# Mutating an antibody Fv against a bacterial monooxygenase

Our target was a bacterial antibiotic biosynthesis monooxygenase: MYGLMGRMIAQPGKRDELIAILLEGTDTMPGCLSYVVAKDAKDDNAIWVTEVWDSKDSHAASLKLPAVQSAIARGRPLIAGFDSYTETVPMGGVGLPR

We started from this Fv, its heavy chain (HC) and light chain (LC) each numbered sequentially: VH: QVQLQESGPGLVKPSETLSLTCTVSGFSVSRSQWHWVRQAPGKGLEWLGVIFPLGFTYYNTPFTSRLTISVDTSKNQFSLKLSSVTAADTAVYYCARLTHLDNHHWGQGTLVTVSS VL: EIVLTQSPDFQSVTPKEKVTITCRASQSVSKYLHWYQQKPDQSPKLLIKHASELQSGIPSRFSGSGSGTDFTLTINSLEAEDAATYYCQQSSSLPRTFGQGTKLEIK

All the structures and effects that follow were computed by a prediction model, not measured, and real binding may differ.

## HC p.His100Lys + LC p.Ser92Glu

We began with two mutations. HC His100 lay against target Ile9 and hydrogen-bonded to target Asp83 through both side chain and backbone, while LC Ser92 only grazed the target around Pro12. Predicted affinity fell sharply. No reliable binding pose emerged, so we could not tell which mutation was responsible.

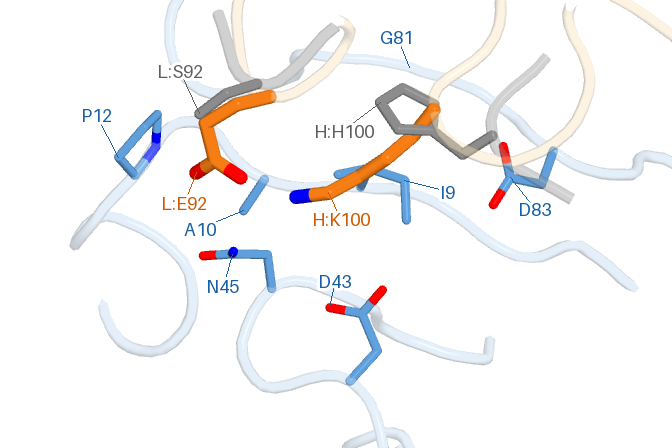
HC p.His100Lys + LC p.Ser92Glu overlaid on the parent's pose, with old side chains gray, new ones orange, and target residues including Ile9, Pro12 and Asp83 blue. The close-ups each come from a single predicted structure, whose polar contacts are dashed; the text counts only contacts that most of the models share.

## HC p.Leu101Asn

Next door, HC Leu101 rested on target Arg7 and Asp83. With asparagine there, predicted affinity decreased. Asn101 hydrogen-bonded to Asp83, but the Arg7 contact went, as did both hydrogen bonds from HC His100. One new bond probably could not repay those losses.

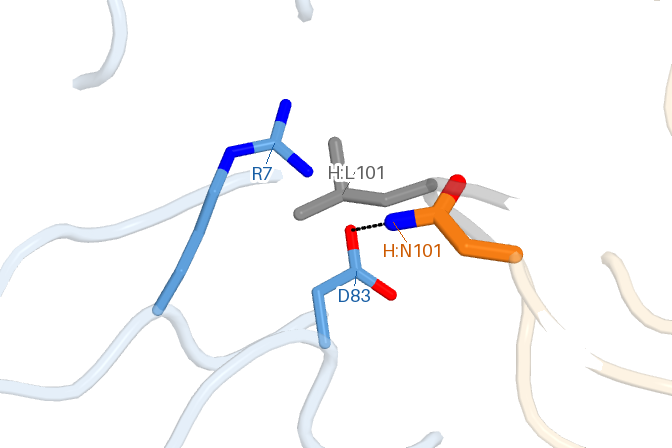
HC p.Leu101Asn beside target Arg7 and Asp83.

## HC p.Phe52Val

Over in CDR-H2, HC Phe52 covered target Gly81 and Phe82. The valine design was a poorer predicted binder. Val52 reached only Phe82, and although HC Tyr58 picked up target Arg76, that apparently did not replace a broad ring lying across the strand.

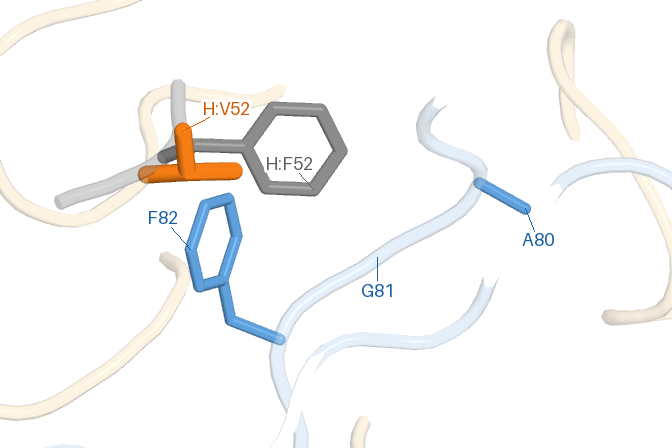
HC p.Phe52Val with target Ala80, Gly81 and Phe82.

## HC p.Gln33Tyr

HC Gln33 touched that same target Phe82 and hydrogen-bonded to its backbone. What did tyrosine do? Predicted affinity fell steeply, and the complex could not be modelled with confidence. A bulky, rigid ring may not have fitted where the slender amide met the strand.

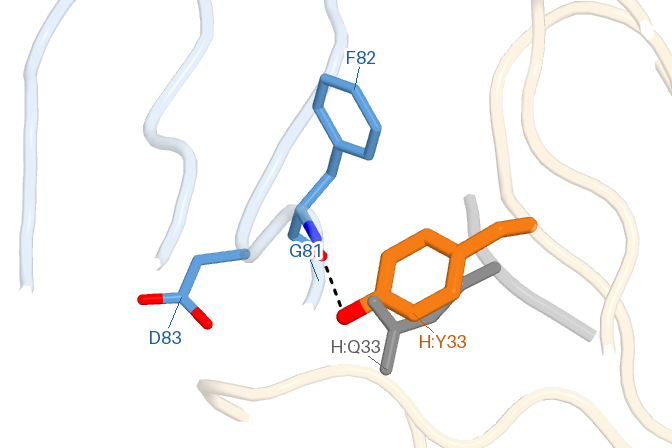
HC p.Gln33Tyr near target Gly81, Phe82 and Asp83.

## HC p.His100Arg

Back at HC His100, the partner of target Ile9 and Asp83, the next design carried arginine. Predicted affinity rose, and this became the parent sequence. Arg100 kept Ile9 and formed salt bridges with target Asp43 and Asp83, which seemingly outweighed sitting near the positive target Arg7. Lysine had offered the same charge, so arginine's reach and forked tip may have mattered, though the second mutation in that design clouded the comparison.

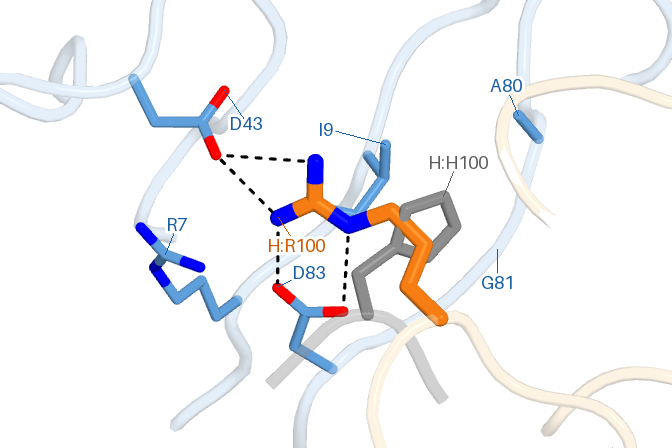
HC p.His100Arg among target Arg7, Ile9, Asp43 and Asp83.

## HC p.Phe52Asn

In this parent sequence, HC Phe52 spanned target Ile79 through Phe82. Asparagine gave us a much poorer predicted binder, with no dependable pose. Valine had at least been hydrophobic; a side chain both smaller and polar presumably suited this nonpolar stretch even less.

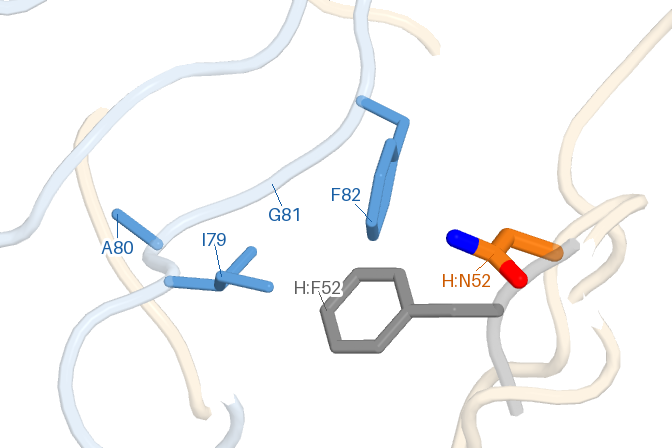
HC p.Phe52Asn alongside target Ile79 through Phe82.

## HC p.Arg31Ile + LC p.Ser93Tyr + LC p.Leu94Met

Here three residues changed together. HC Arg31 touched target Tyr85 and formed a salt bridge with Glu87. LC Ser93 met target Pro12, and LC Leu94 leaned on target Ala80 while its backbone bonded to Gln11. We saw a large decrease in predicted affinity. Without a trustworthy pose, we could not separate the lost salt bridge from possible crowding in CDR-L3.

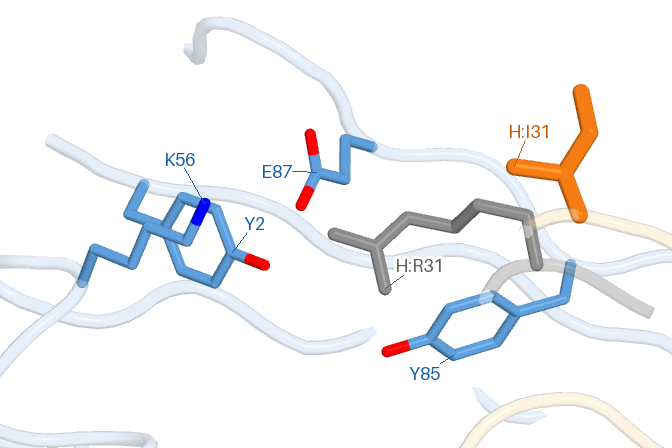
HC p.Arg31Ile with target Lys56, Tyr85 and Glu87.

## LC p.Ser93Ala

Then LC Ser93, against target Pro12, simply lost its hydroxyl. Predicted affinity increased, and alanine was carried forward. Ala93 touched the same proline, so the contacts did not explain the gain, although a methyl group might suit that nonpolar ring better.

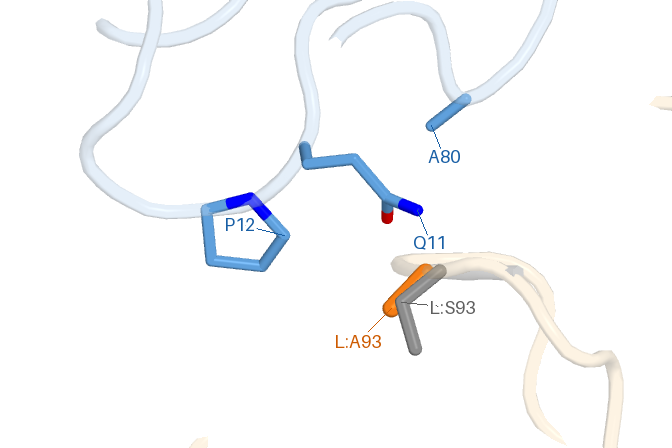
LC p.Ser93Ala beside target Gln11, Pro12 and Ala80.

## HC p.Gln33Ser + HC p.Arg100Trp

Recall that HC Gln33 bonded to the backbone of target Phe82, and HC Arg100 paired with target Asp43 and Asp83. With serine and tryptophan, the design was a far poorer predicted binder, and its placement was uncertain. Serine may have been too short, and tryptophan could form no salt bridges; either might have been enough.

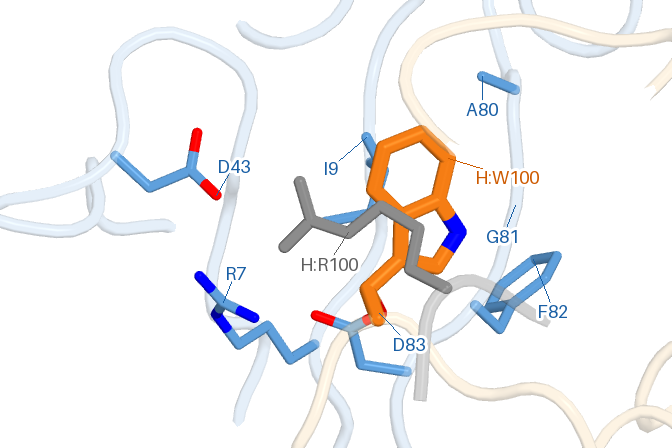
HC p.Arg100Trp among target Arg7, Ile9, Asp43 and Asp83.

## HC p.Gln33Glu + HC p.Asn103Asp

This design turned two amides into acids: HC Gln33, at the backbone of target Phe82, and HC Asn103, which had no lasting target contact. Predicted affinity was essentially unchanged, and the parent sequence stayed. Glu33 kept the hydrogen bond, while Asp103 remained unengaged. Length and a hydrogen-bond acceptor seemed to matter more than charge at HC position 33.

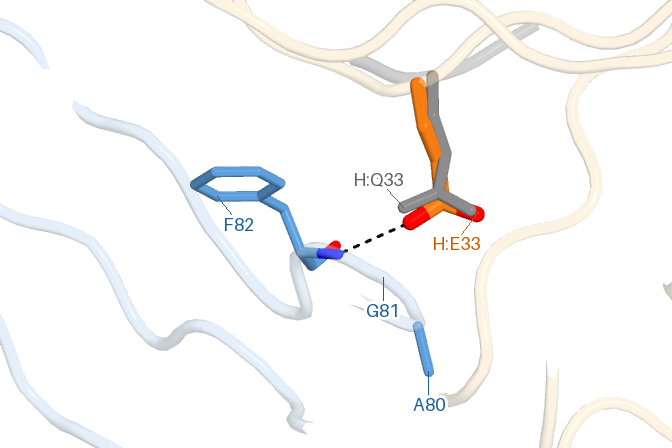
HC p.Gln33Glu near target Ala80, Gly81 and Phe82.

## HC p.Leu101Asn

A familiar mutation returned, now next to HC Arg100, with HC Leu101 touching only target Asp83. Predicted affinity held about level, so leucine remained. Asn101 again hydrogen-bonded to Asp83. Why the difference from before? Perhaps because this parent sequence had neither the His100 hydrogen bonds nor leucine's contact with target Arg7 to lose.

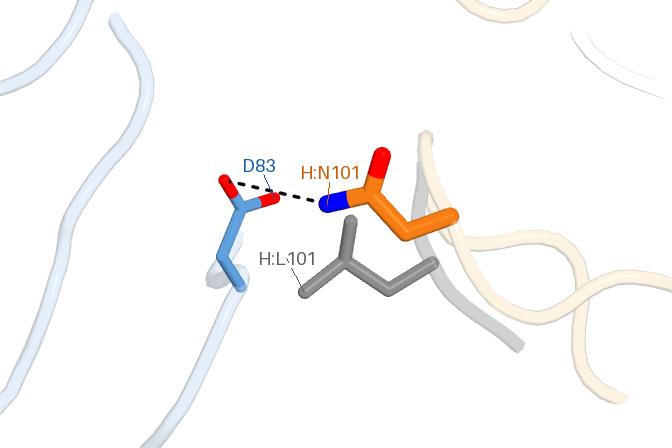
HC p.Leu101Asn next to target Asp83.

## HC p.Arg31Gly + HC p.Phe56Ile + LC p.Ser92Ile

HC Arg31 engaged target Tyr85 and Glu87 but sat near the like-charged Lys56. HC Phe56 lay on the target helix at Ile72 and Arg76, and LC Ser92 just brushed target Pro12 and Ala80. The design was a better predicted binder, and all three mutations entered the parent sequence.

Ile56 added target Ile79, and Ile92 settled against Pro12. Gly31 gave up both the salt bridge and the possible repulsion, while HC Arg100 lost its bridge to target Asp83. Better hydrophobic contact plausibly outweighed the lost charge pairs, but we could not credit any one mutation.

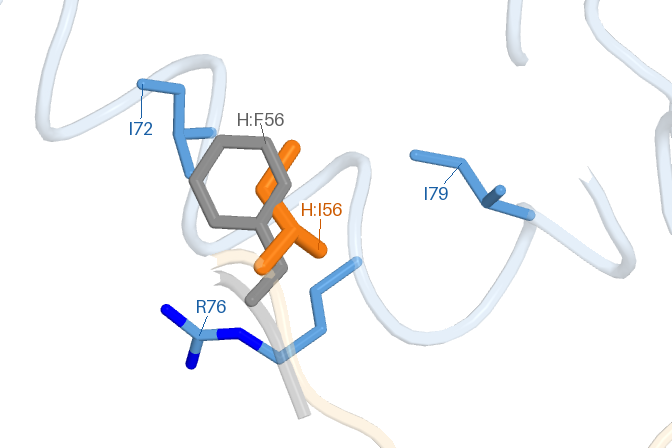
HC p.Phe56Ile with target Ile72, Arg76 and Ile79.

## HC p.Leu54Asp + LC p.Ile92Tyr

HC Leu54 nestled against target Leu63 and Tyr85, and LC Ile92 against target Pro12. When they became aspartate and tyrosine, predicted affinity fell a long way, leaving no convincing pose. A charge on a hydrophobic patch was a likely cost, though tyrosine's bulk could also have contributed.

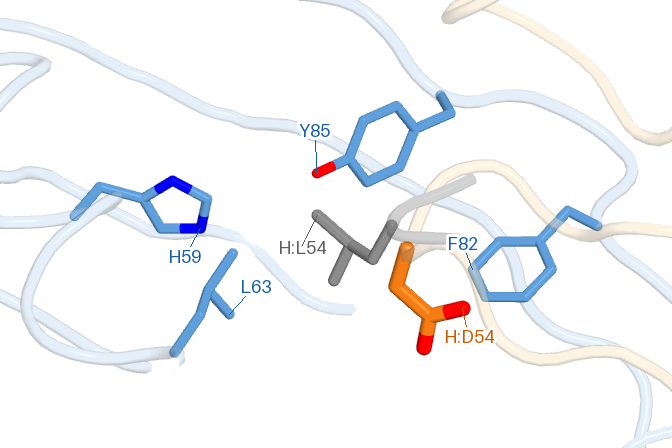
HC p.Leu54Asp overlaid on the parent's pose, near target His59, Leu63, Phe82 and Tyr85.

## HC p.Phe52Thr + HC p.Leu54Ile + HC p.Leu101Gln

Going into this design, HC Phe52 covered target Ile79 through Phe82, HC Leu54 met target Leu63 and Tyr85, and HC Leu101 touched target Asp83. Predicted affinity decreased. Thr52 retained only Phe82, Ile54 traded Leu63 for Phe82, and Gln101 stayed on Asp83. HC Thr57 and Tyr58 gained hydrogen bonds to target Arg76. The pattern echoed the valine design, making the missing ring a reasonable suspect among the three changes.

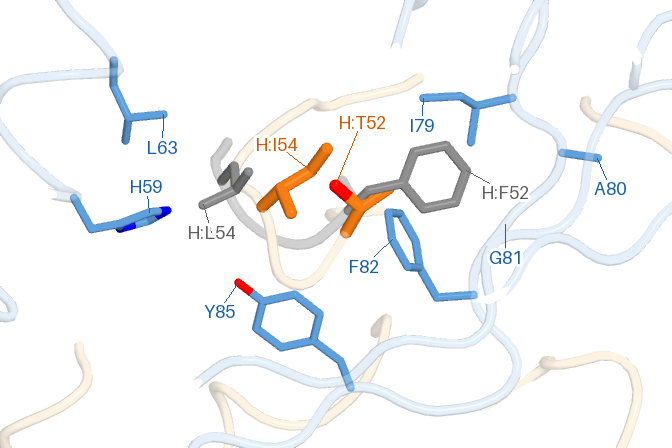
HC p.Phe52Thr + HC p.Leu54Ile with target Leu63, Ile79 through Phe82, and Tyr85.

## LC p.Ser52Thr + LC p.Arg96Ile

On the light chain, Ser52 had no consistent target contact, whereas Arg96 hydrogen-bonded to the backbone of target Ala80. Predicted affinity rose, and both mutations were kept. Neither new residue steadily touched the target, but HC Gly31 gained a backbone-to-backbone hydrogen bond with target Tyr85, HC Gln33 met target Gly81, and HC Thr99 met target Asp83. The pair may have acted indirectly, letting the heavy chain sit closer.

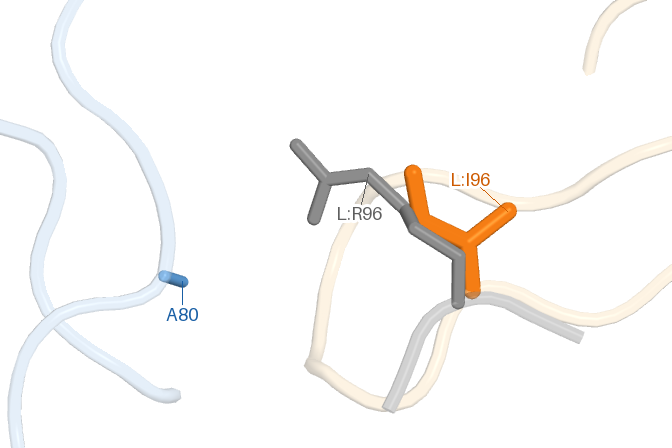
LC p.Arg96Ile near target Ala80.

## The mutations carried forward

That brought us to the best design, a far better predicted binder than the start, with a confidently modelled interface: VH: QVQLQESGPGLVKPSETLSLTCTVSGFSVSGSQWHWVRQAPGKGLEWLGVIFPLGITYYNTPFTSRLTISVDTSKNQFSLKLSSVTAADTAVYYCARLTRLDNHHWGQGTLVTVSS VL: EIVLTQSPDFQSVTPKEKVTITCRASQSVSKYLHWYQQKPDQSPKLLIKHATELQSGIPSRFSGSGSGTDFTLTINSLEAEDAATYYCQQSIALPITFGQGTKLEIK

It carried HC p.Arg31Gly + HC p.Phe56Ile + HC p.His100Arg + LC p.Ser52Thr + LC p.Ser92Ile + LC p.Ser93Ala + LC p.Arg96Ile.

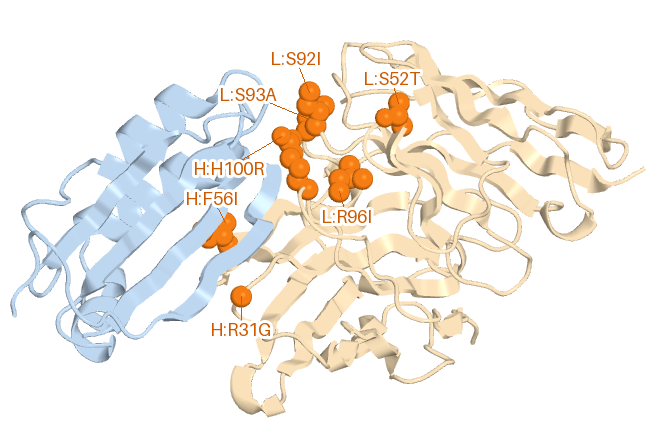
The whole final complex, with the target pale blue, the binder pale orange and the mutated side chains as orange spheres.

So what did this target want? The predictions favored a binder that followed the target strand from Ala80 to Tyr85, with a broad ring at HC 52, a glutamine-length acceptor at HC 33, and arginine at HC 100 reaching target Asp43. Leucine at HC 101 did at least as well as asparagine.

Around that core, they favored nonpolar side chains: HC Pro53 and Leu54 by target Tyr85, HC Ile56 on the helix, and LC Ile92, Ala93 and Leu94 around target Pro12 and Ala80, though only Ala93 was tested alone. They argued against shrinking HC 52, putting a bulky ring at HC 33 and, less certainly, charging HC 54, and they gave no reason to trade established packing for an extra hydrogen bond.